A minibinder against a Flavonifractor plautii DUF3775 protein

The starting design is a 70-residue, three-helix minibinder modelled against the DUF3775 domain-containing protein of Flavonifractor plautii. Its N-terminal tail runs alongside a target loop, while its second and third helices cover the neighbouring surface.

Target sequence: MIDTAIVRRVIELARFRENAYRTYMNTHFPNDPTIDLGADHHLDSKEFQQYDKYDRELIHYLLELNYENVLDLEALMFLGRGDDSSFSAARDYLAETYPSSEGKGIAVDYLSSKGPLADYLESGLELL

Starting design: MKSKKVTPEEALEILIENGVSVGNILEELEDAKKSSEFNPKSYEIKQVDIMRRHFIKFLKEKREQEKKQQ

This is the structural model for those sequences.
Amino acid sequence: MIDTAIVRRVIELARFRENAYRTYMNTHFPNDPTIDLGADHHLDSKEFQQYDKYDRELIHYLLELNYENVLDLEALMFLGRGDDSSFSAARDYLAETYPSSEGKGIAVDYLSSKGPLADYLESGLELL
Amino acid sequence: MKSKKVTPEEALEILIENGVSVGNILEELEDAKKSSEFNPKSYEIKQVDIMRRHFIKFLKEKREQEKKQQ
């Protein structure tokens, strides 16, 4: 099973990304619950660049982990999200369904796509 | 093109039309729906937030592709 120091580092990076995204939204879209197609100059802002930086750092960190650790993180997320009641059941399913490390990029993309990733992983740790 | 506001459903359609793989987005929306069962307006807020985040990523990537072609 994955070293909890690795899990806590992923949580930290995901929290940095969350906080940067919230700052970016609050700065450029205050009280705006809409999706805006056309304006892209906010992508040059320091707030967006900080969010983008942490997003890339999280993805790069995940890509440097061995495949077994990536699957452990995914199983832990399933546990914390409530999809599974057992870490070992989730982990066995992932190993059987995705046996090839050629799928690491897809798994990293899946993990990093989750906005509440840090919350899921923290909850998963508490349920172990 | 300047500011044009869309619904979460319209944003999703635009991503699909532009060839963006939406499987992870759809799963995230379903997770948000499940987590919102005790707060009736919570899903609507999460839905907008999820779609906005992915659309911003799409805009960033599209702008970067356009720079490469120049």

Binder Val6, Ala11 and Phe55 gather around target Ile35, with Val6 and Phe55 also reaching target Leu37. The second helix offers acidic side chains to target Arg81 and Lys114, and the third lies across target Tyr21 and Phe48. All structures and outcomes here come from computation, not from binding experiments. Each step changes the binder and is compared with the current lead, initially the starting design.

The first step combines Glu27Pro and Asp49Glu. Glu27 forms salt bridges with target Arg81 and Lys114 and a hydrogen bond with target Tyr110, while Asp49 grazes target Tyr21. The pair is predicted to be deleterious. Pro27 loses those bonds and may strain its helix, a likelier cause than Glu49, which remains peripheral.

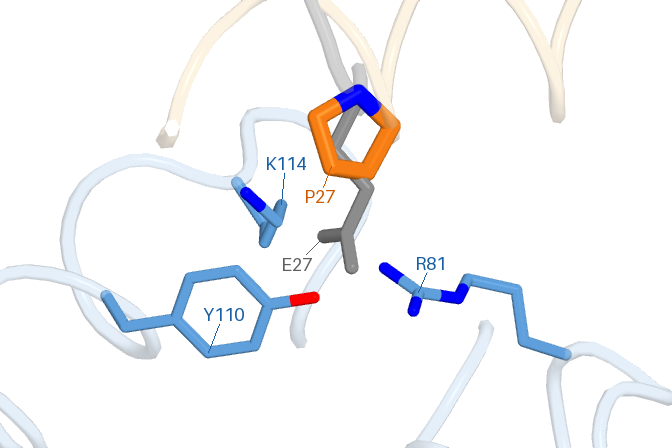
Glu27Pro near target Arg81, Tyr110 and Lys114, with the old side chain gray, the new one orange and target residues blue. Throughout, dashed lines are the polar contacts of just the one model drawn; the text follows the consensus of the predictions, so the two can differ.

Pro8Asp replaces a first-helix proline resting on target Ile35. The variant is predicted to bind more weakly. Asp8 hardly reaches the isoleucine, and binder Val6 and Ala11 stop packing against it, suggesting that a charge unsettles this hydrophobic cluster.

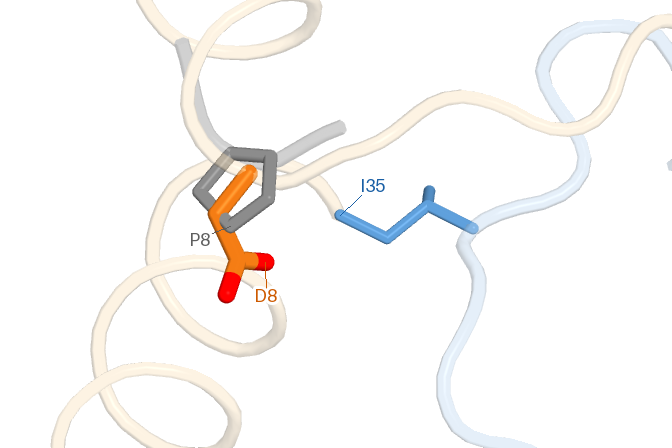
Pro8Asp beside target Ile35.

Next come Glu28Leu and Phe55Ser. Glu28 hydrogen-bonds to the backbone of target Gly115, and Phe55 covers target Ile35 and Leu37. Together they are predicted to be severely damaging, and the binder can no longer be placed reliably. Losing either the polar bond or the aromatic cover could be responsible.

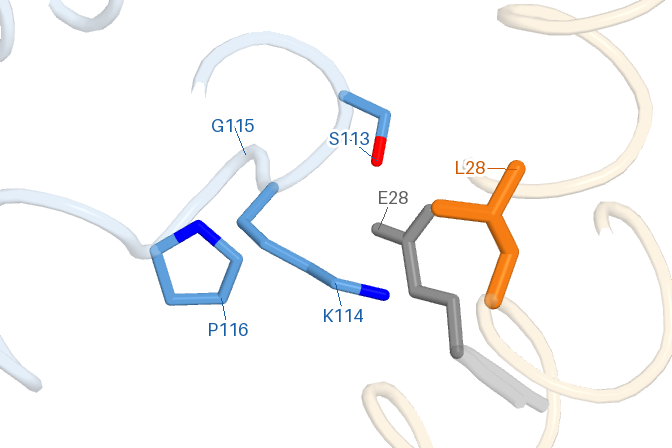
Glu28Leu near target Ser113, Lys114, Gly115 and Pro116.

Lys34Ala shortens a second-helix lysine that just brushes target Asp83. It is predicted to be neutral and is not kept. Ala34 has no consistent partner, so the lysine's charge probably contributes little.

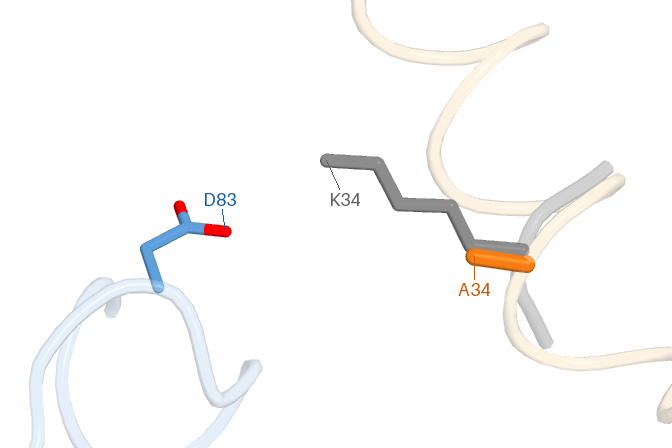
Lys34Ala near target Asp83.

In the third helix, Met51Arg accompanies Arg53Gly. Met51 skims target Ile35, while Arg53 lies against target Tyr21 and bonds to the backbone of target Ser113. Weaker binding is predicted. Arg51 finds no lasting contact, Gly53 makes only a backbone bond to target Tyr21, and some tail packing disappears. Glycine may also destabilize the helix, though neither change is tested alone.

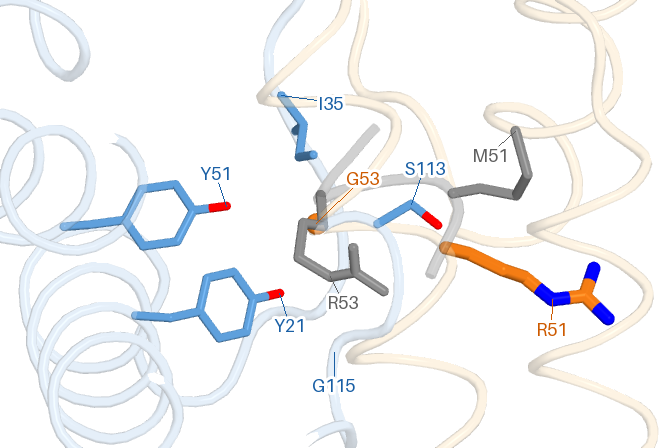
Arg53Gly and Met51Arg with target Tyr21, Ile35 and Ser113.

Met1Asp and Lys5Pro alter the tail. Met1 lightly touches target Gly38, whereas Lys5 pairs with target Asp32 and hydrogen-bonds to target Thr34. This variant is predicted to bind far more weakly, with no dependable bound arrangement. Proline cannot supply the salt bridge and may distort the tail, but Asp1 could contribute too.

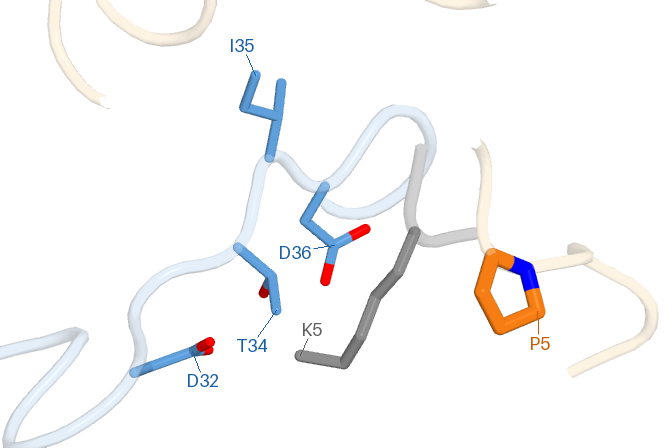
Lys5Pro, overlaid on the earlier design's pose, near target Asp32 and Thr34.

His54Tyr enlarges a third-helix residue at the edge of target Ser113. The change is predicted to be tolerated, and the current lead stays. Tyr54 hydrogen-bonds to that serine, but binder Asn24 loses its packing on target Tyr110, perhaps offsetting the gain.

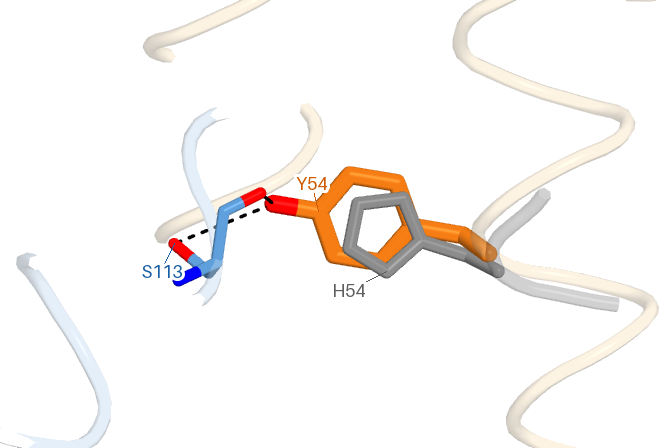
His54Tyr beside target Ser113.

Glu27His and Arg53Lys revisit the glutamate bridging target Arg81 and Lys114 and the arginine contacting target Tyr21 and Ser113. The prediction is strongly deleterious. Lys53 retains both partners, while His27 still contacts target Arg81 but forms neither salt bridge. The missing negative charge is a plausible cause, although the pairing leaves this uncertain.

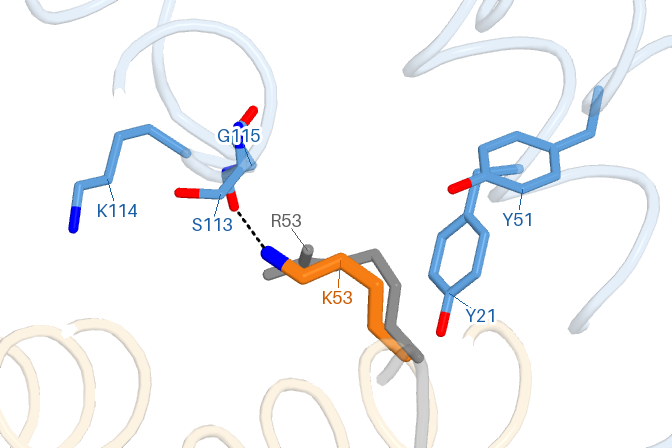
Arg53Lys among target Tyr21, Tyr51 and Ser113.

Lys4His changes a tail residue that leans on target Leu37 and uses its backbone to bond with target Asp36 and Leu37. It is predicted to be neutral and is not carried forward. His4 preserves all these contacts, probably because they rely largely on the main chain.

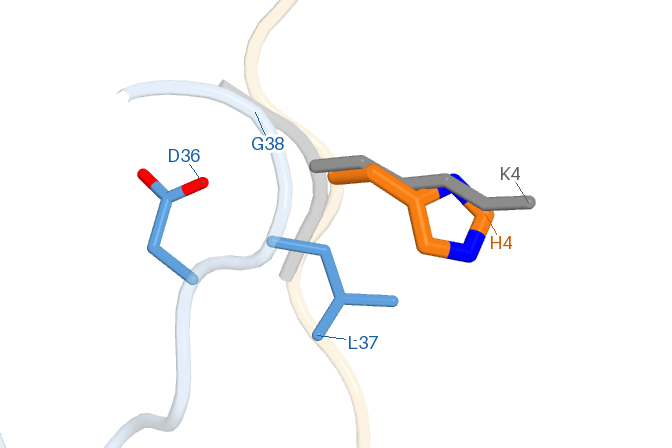
Lys4His alongside target Asp36, Leu37 and Gly38.

Lys57Ser trims a third-helix lysine with no persistent target contact. The step is predicted to be damaging. Ser57 has no partner either, so the contacts do not explain the result.

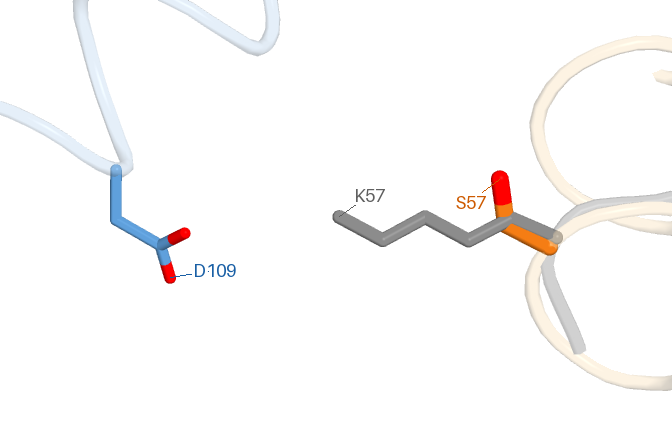
Lys57Ser near target Asp109.

Arg53His alone replaces the arginine between target Tyr21 and Ser113. Binding is predicted to weaken. His53 packs against target Tyr21 and Tyr51 but loses the bond to target Ser113, which suggests that a longer reach matters here.

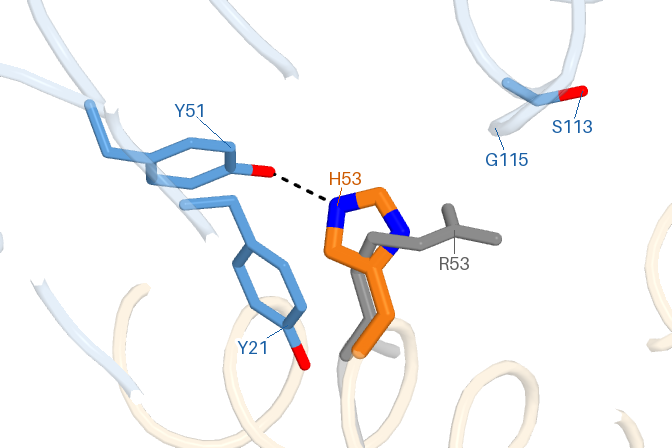
Arg53His with target Tyr21, Tyr51 and Ser113.

Val48Leu adds one carbon to a third-helix side chain sitting against target Pro33. It is predicted to be highly damaging, leaving the binder's position uncertain. The space beside the target loop may be too tight for leucine.

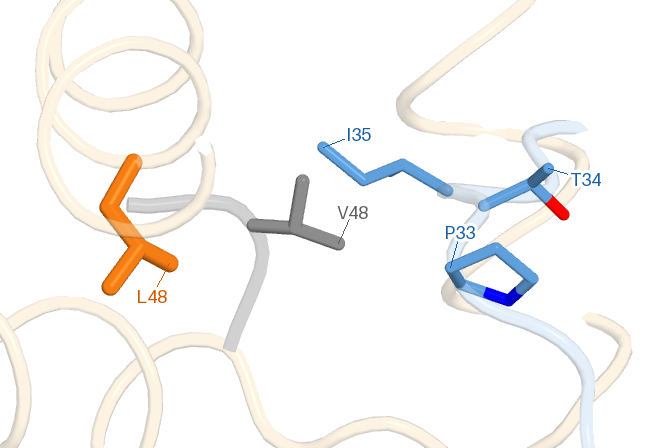
Val48Leu, overlaid on the earlier design's pose, beside target Pro33, Thr34 and Ile35.

Lys2Pro and Asp49Tyr replace two marginal contacts, Lys2 with target Gly38 and Ala39, and Asp49 with target Tyr21. The pair is predicted to be beneficial, and both changes enter the current lead. Pro2 makes no regular contact, while Tyr49 packs against target Tyr21 and Met25. Nearby, binder Arg52 gains packing on target Phe29 and Ile35, and binder Arg53 on target Tyr51. An aromatic ring probably suits this hydrophobic patch, though proline may also help.

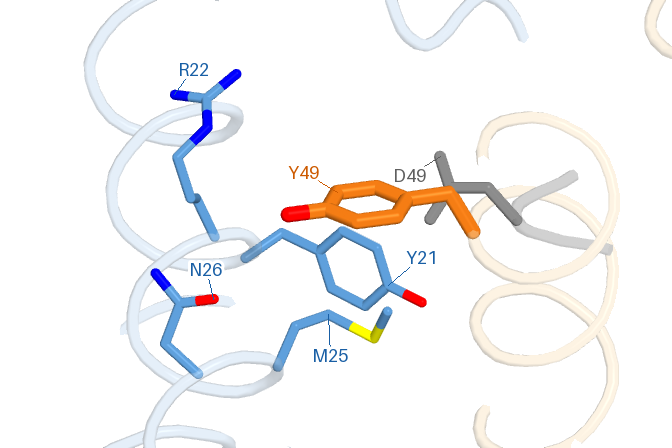
Asp49Tyr near target Tyr21, Arg22 and Met25.

Asn24Leu and Glu27Lys follow in the second helix. Asn24 now contacts target Asp109 and Ser113, and Glu27 still bridges target Arg81 and Lys114. Much weaker binding is predicted, without a trustworthy placement. Lys27 would face two positive charges, so repulsion is likely, and Leu24 gives up a side chain able to hydrogen-bond.

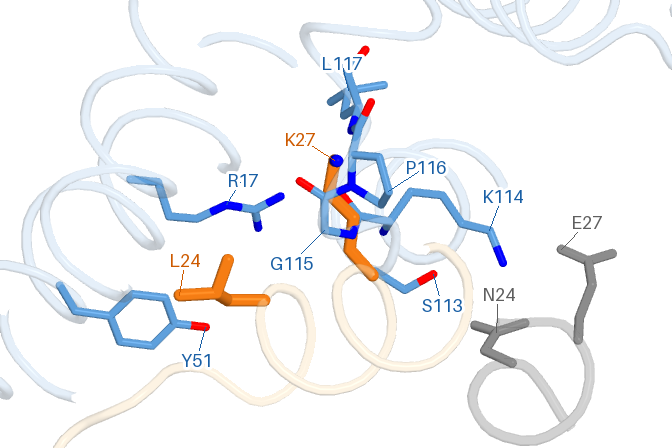
Glu27Lys and Asn24Leu, overlaid on the earlier design's pose, near target Ser113 and Lys114.

Ala11Ile enlarges a first-helix alanine touching target Ile35. The change is predicted to be strongly deleterious. Ile11 keeps that contact, but binder Asn24 loses target Asp109 and Ser113, and binder Leu59 loses target Ala39. The added bulk may shift how the whole binder sits.

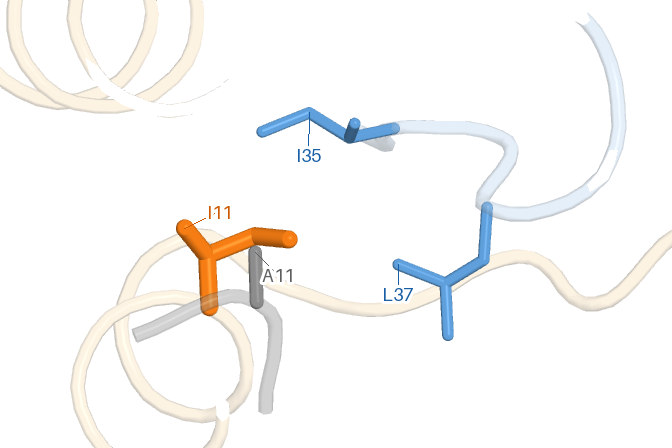
Ala11Ile beside target Ile35 and Leu37.

Lys60His replaces a third-helix lysine that stretches over target Leu43 and Phe48 to a salt bridge with target Asp52. The variant is predicted to bind much more weakly. His60 retains only the phenylalanine contact, presumably because it lacks lysine's length and reliable charge.

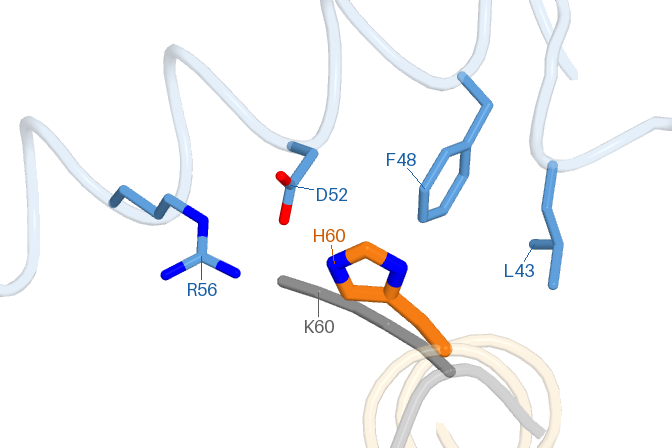
Lys60His among target Leu43, Phe48, Asp52 and Arg56.

Met51Val puts a short, branched side chain where methionine only skims target Ile35. It is predicted to be advantageous and joins the current lead. Val51 packs against the isoleucine, although binder Arg52 no longer does and binder Asn24 loses its bond to target Asp109. A compact hydrophobic group seems to fit better than a long, flexible one.

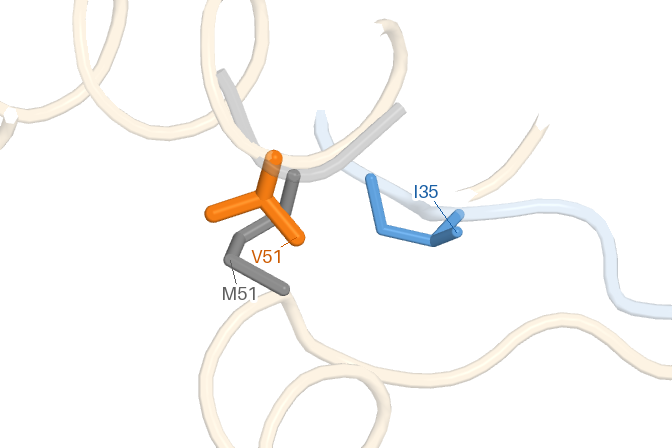
Met51Val beside target Ile35.

Lys4Arg alters the tail lysine that rests on target Leu37 and pairs with its backbone. The predicted effect is deleterious. Arg4 keeps these contacts and adds a backbone bond to target Asp36, but binder Ile56 loses target Ala39 and Leu43, and binder Leu59 loses target Ala39. Gains along the tail may come at the third helix's expense.

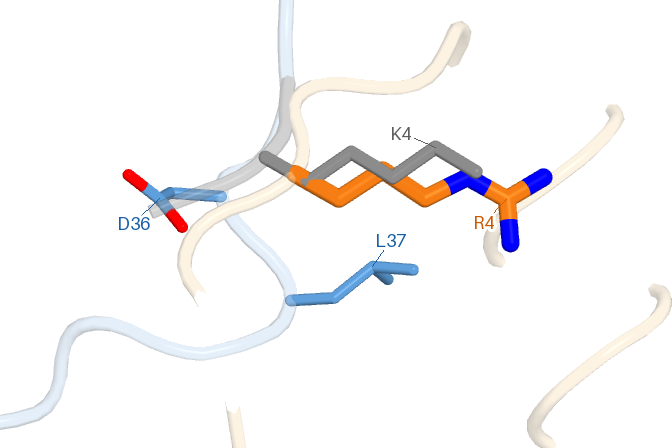
Lys4Arg alongside target Asp36 and Leu37.

The best design overall carries Lys2Pro, Asp49Tyr and Met51Val. It is predicted to bind far more tightly than the start, with a confidently modelled interface.

Final design: MPSKKVTPEEALEILIENGVSVGNILEELEDAKKSSEFNPKSYEIKQVYIVRRHFIKFLKEKREQEKKQQ

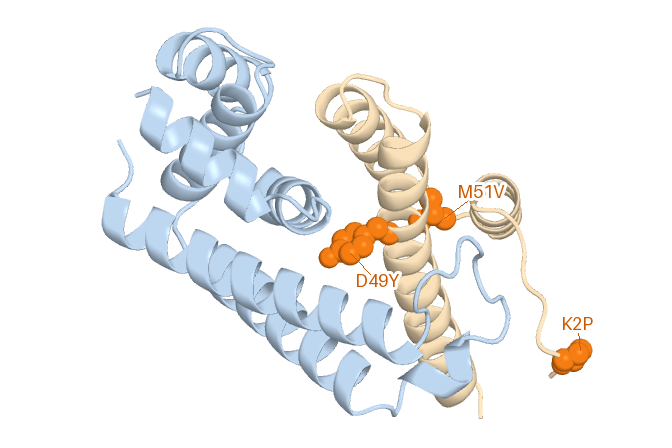
The final complex, with the target pale blue, the binder pale orange and side chains that differ from the start as orange spheres.

The predictions favor a binder that pairs its tail backbone with target Ile35 and Leu37 and surrounds them with closely fitted hydrophobic groups: small Ala11, compact Val51 and aromatic Phe55, with Val48 against target Pro33. Around target Tyr21, they favor an aromatic residue at binder position 49, tested only together with Pro2, and a long arginine at 53 that also reaches target Ser113.

They also favor matched charges, with binder Glu27 facing target Arg81 and Lys114, and binder lysines 5, 57 and 60 facing target Asp32, Asp55 and Asp52, respectively, in the final model. The evidence for positions 5, 27 and 55 comes from paired changes and is less direct. The predictions argue against extra bulk at binder positions 11 and 48, an acid at 8, arginine at 4, and shortening or neutralizing the side chains that form these salt bridges.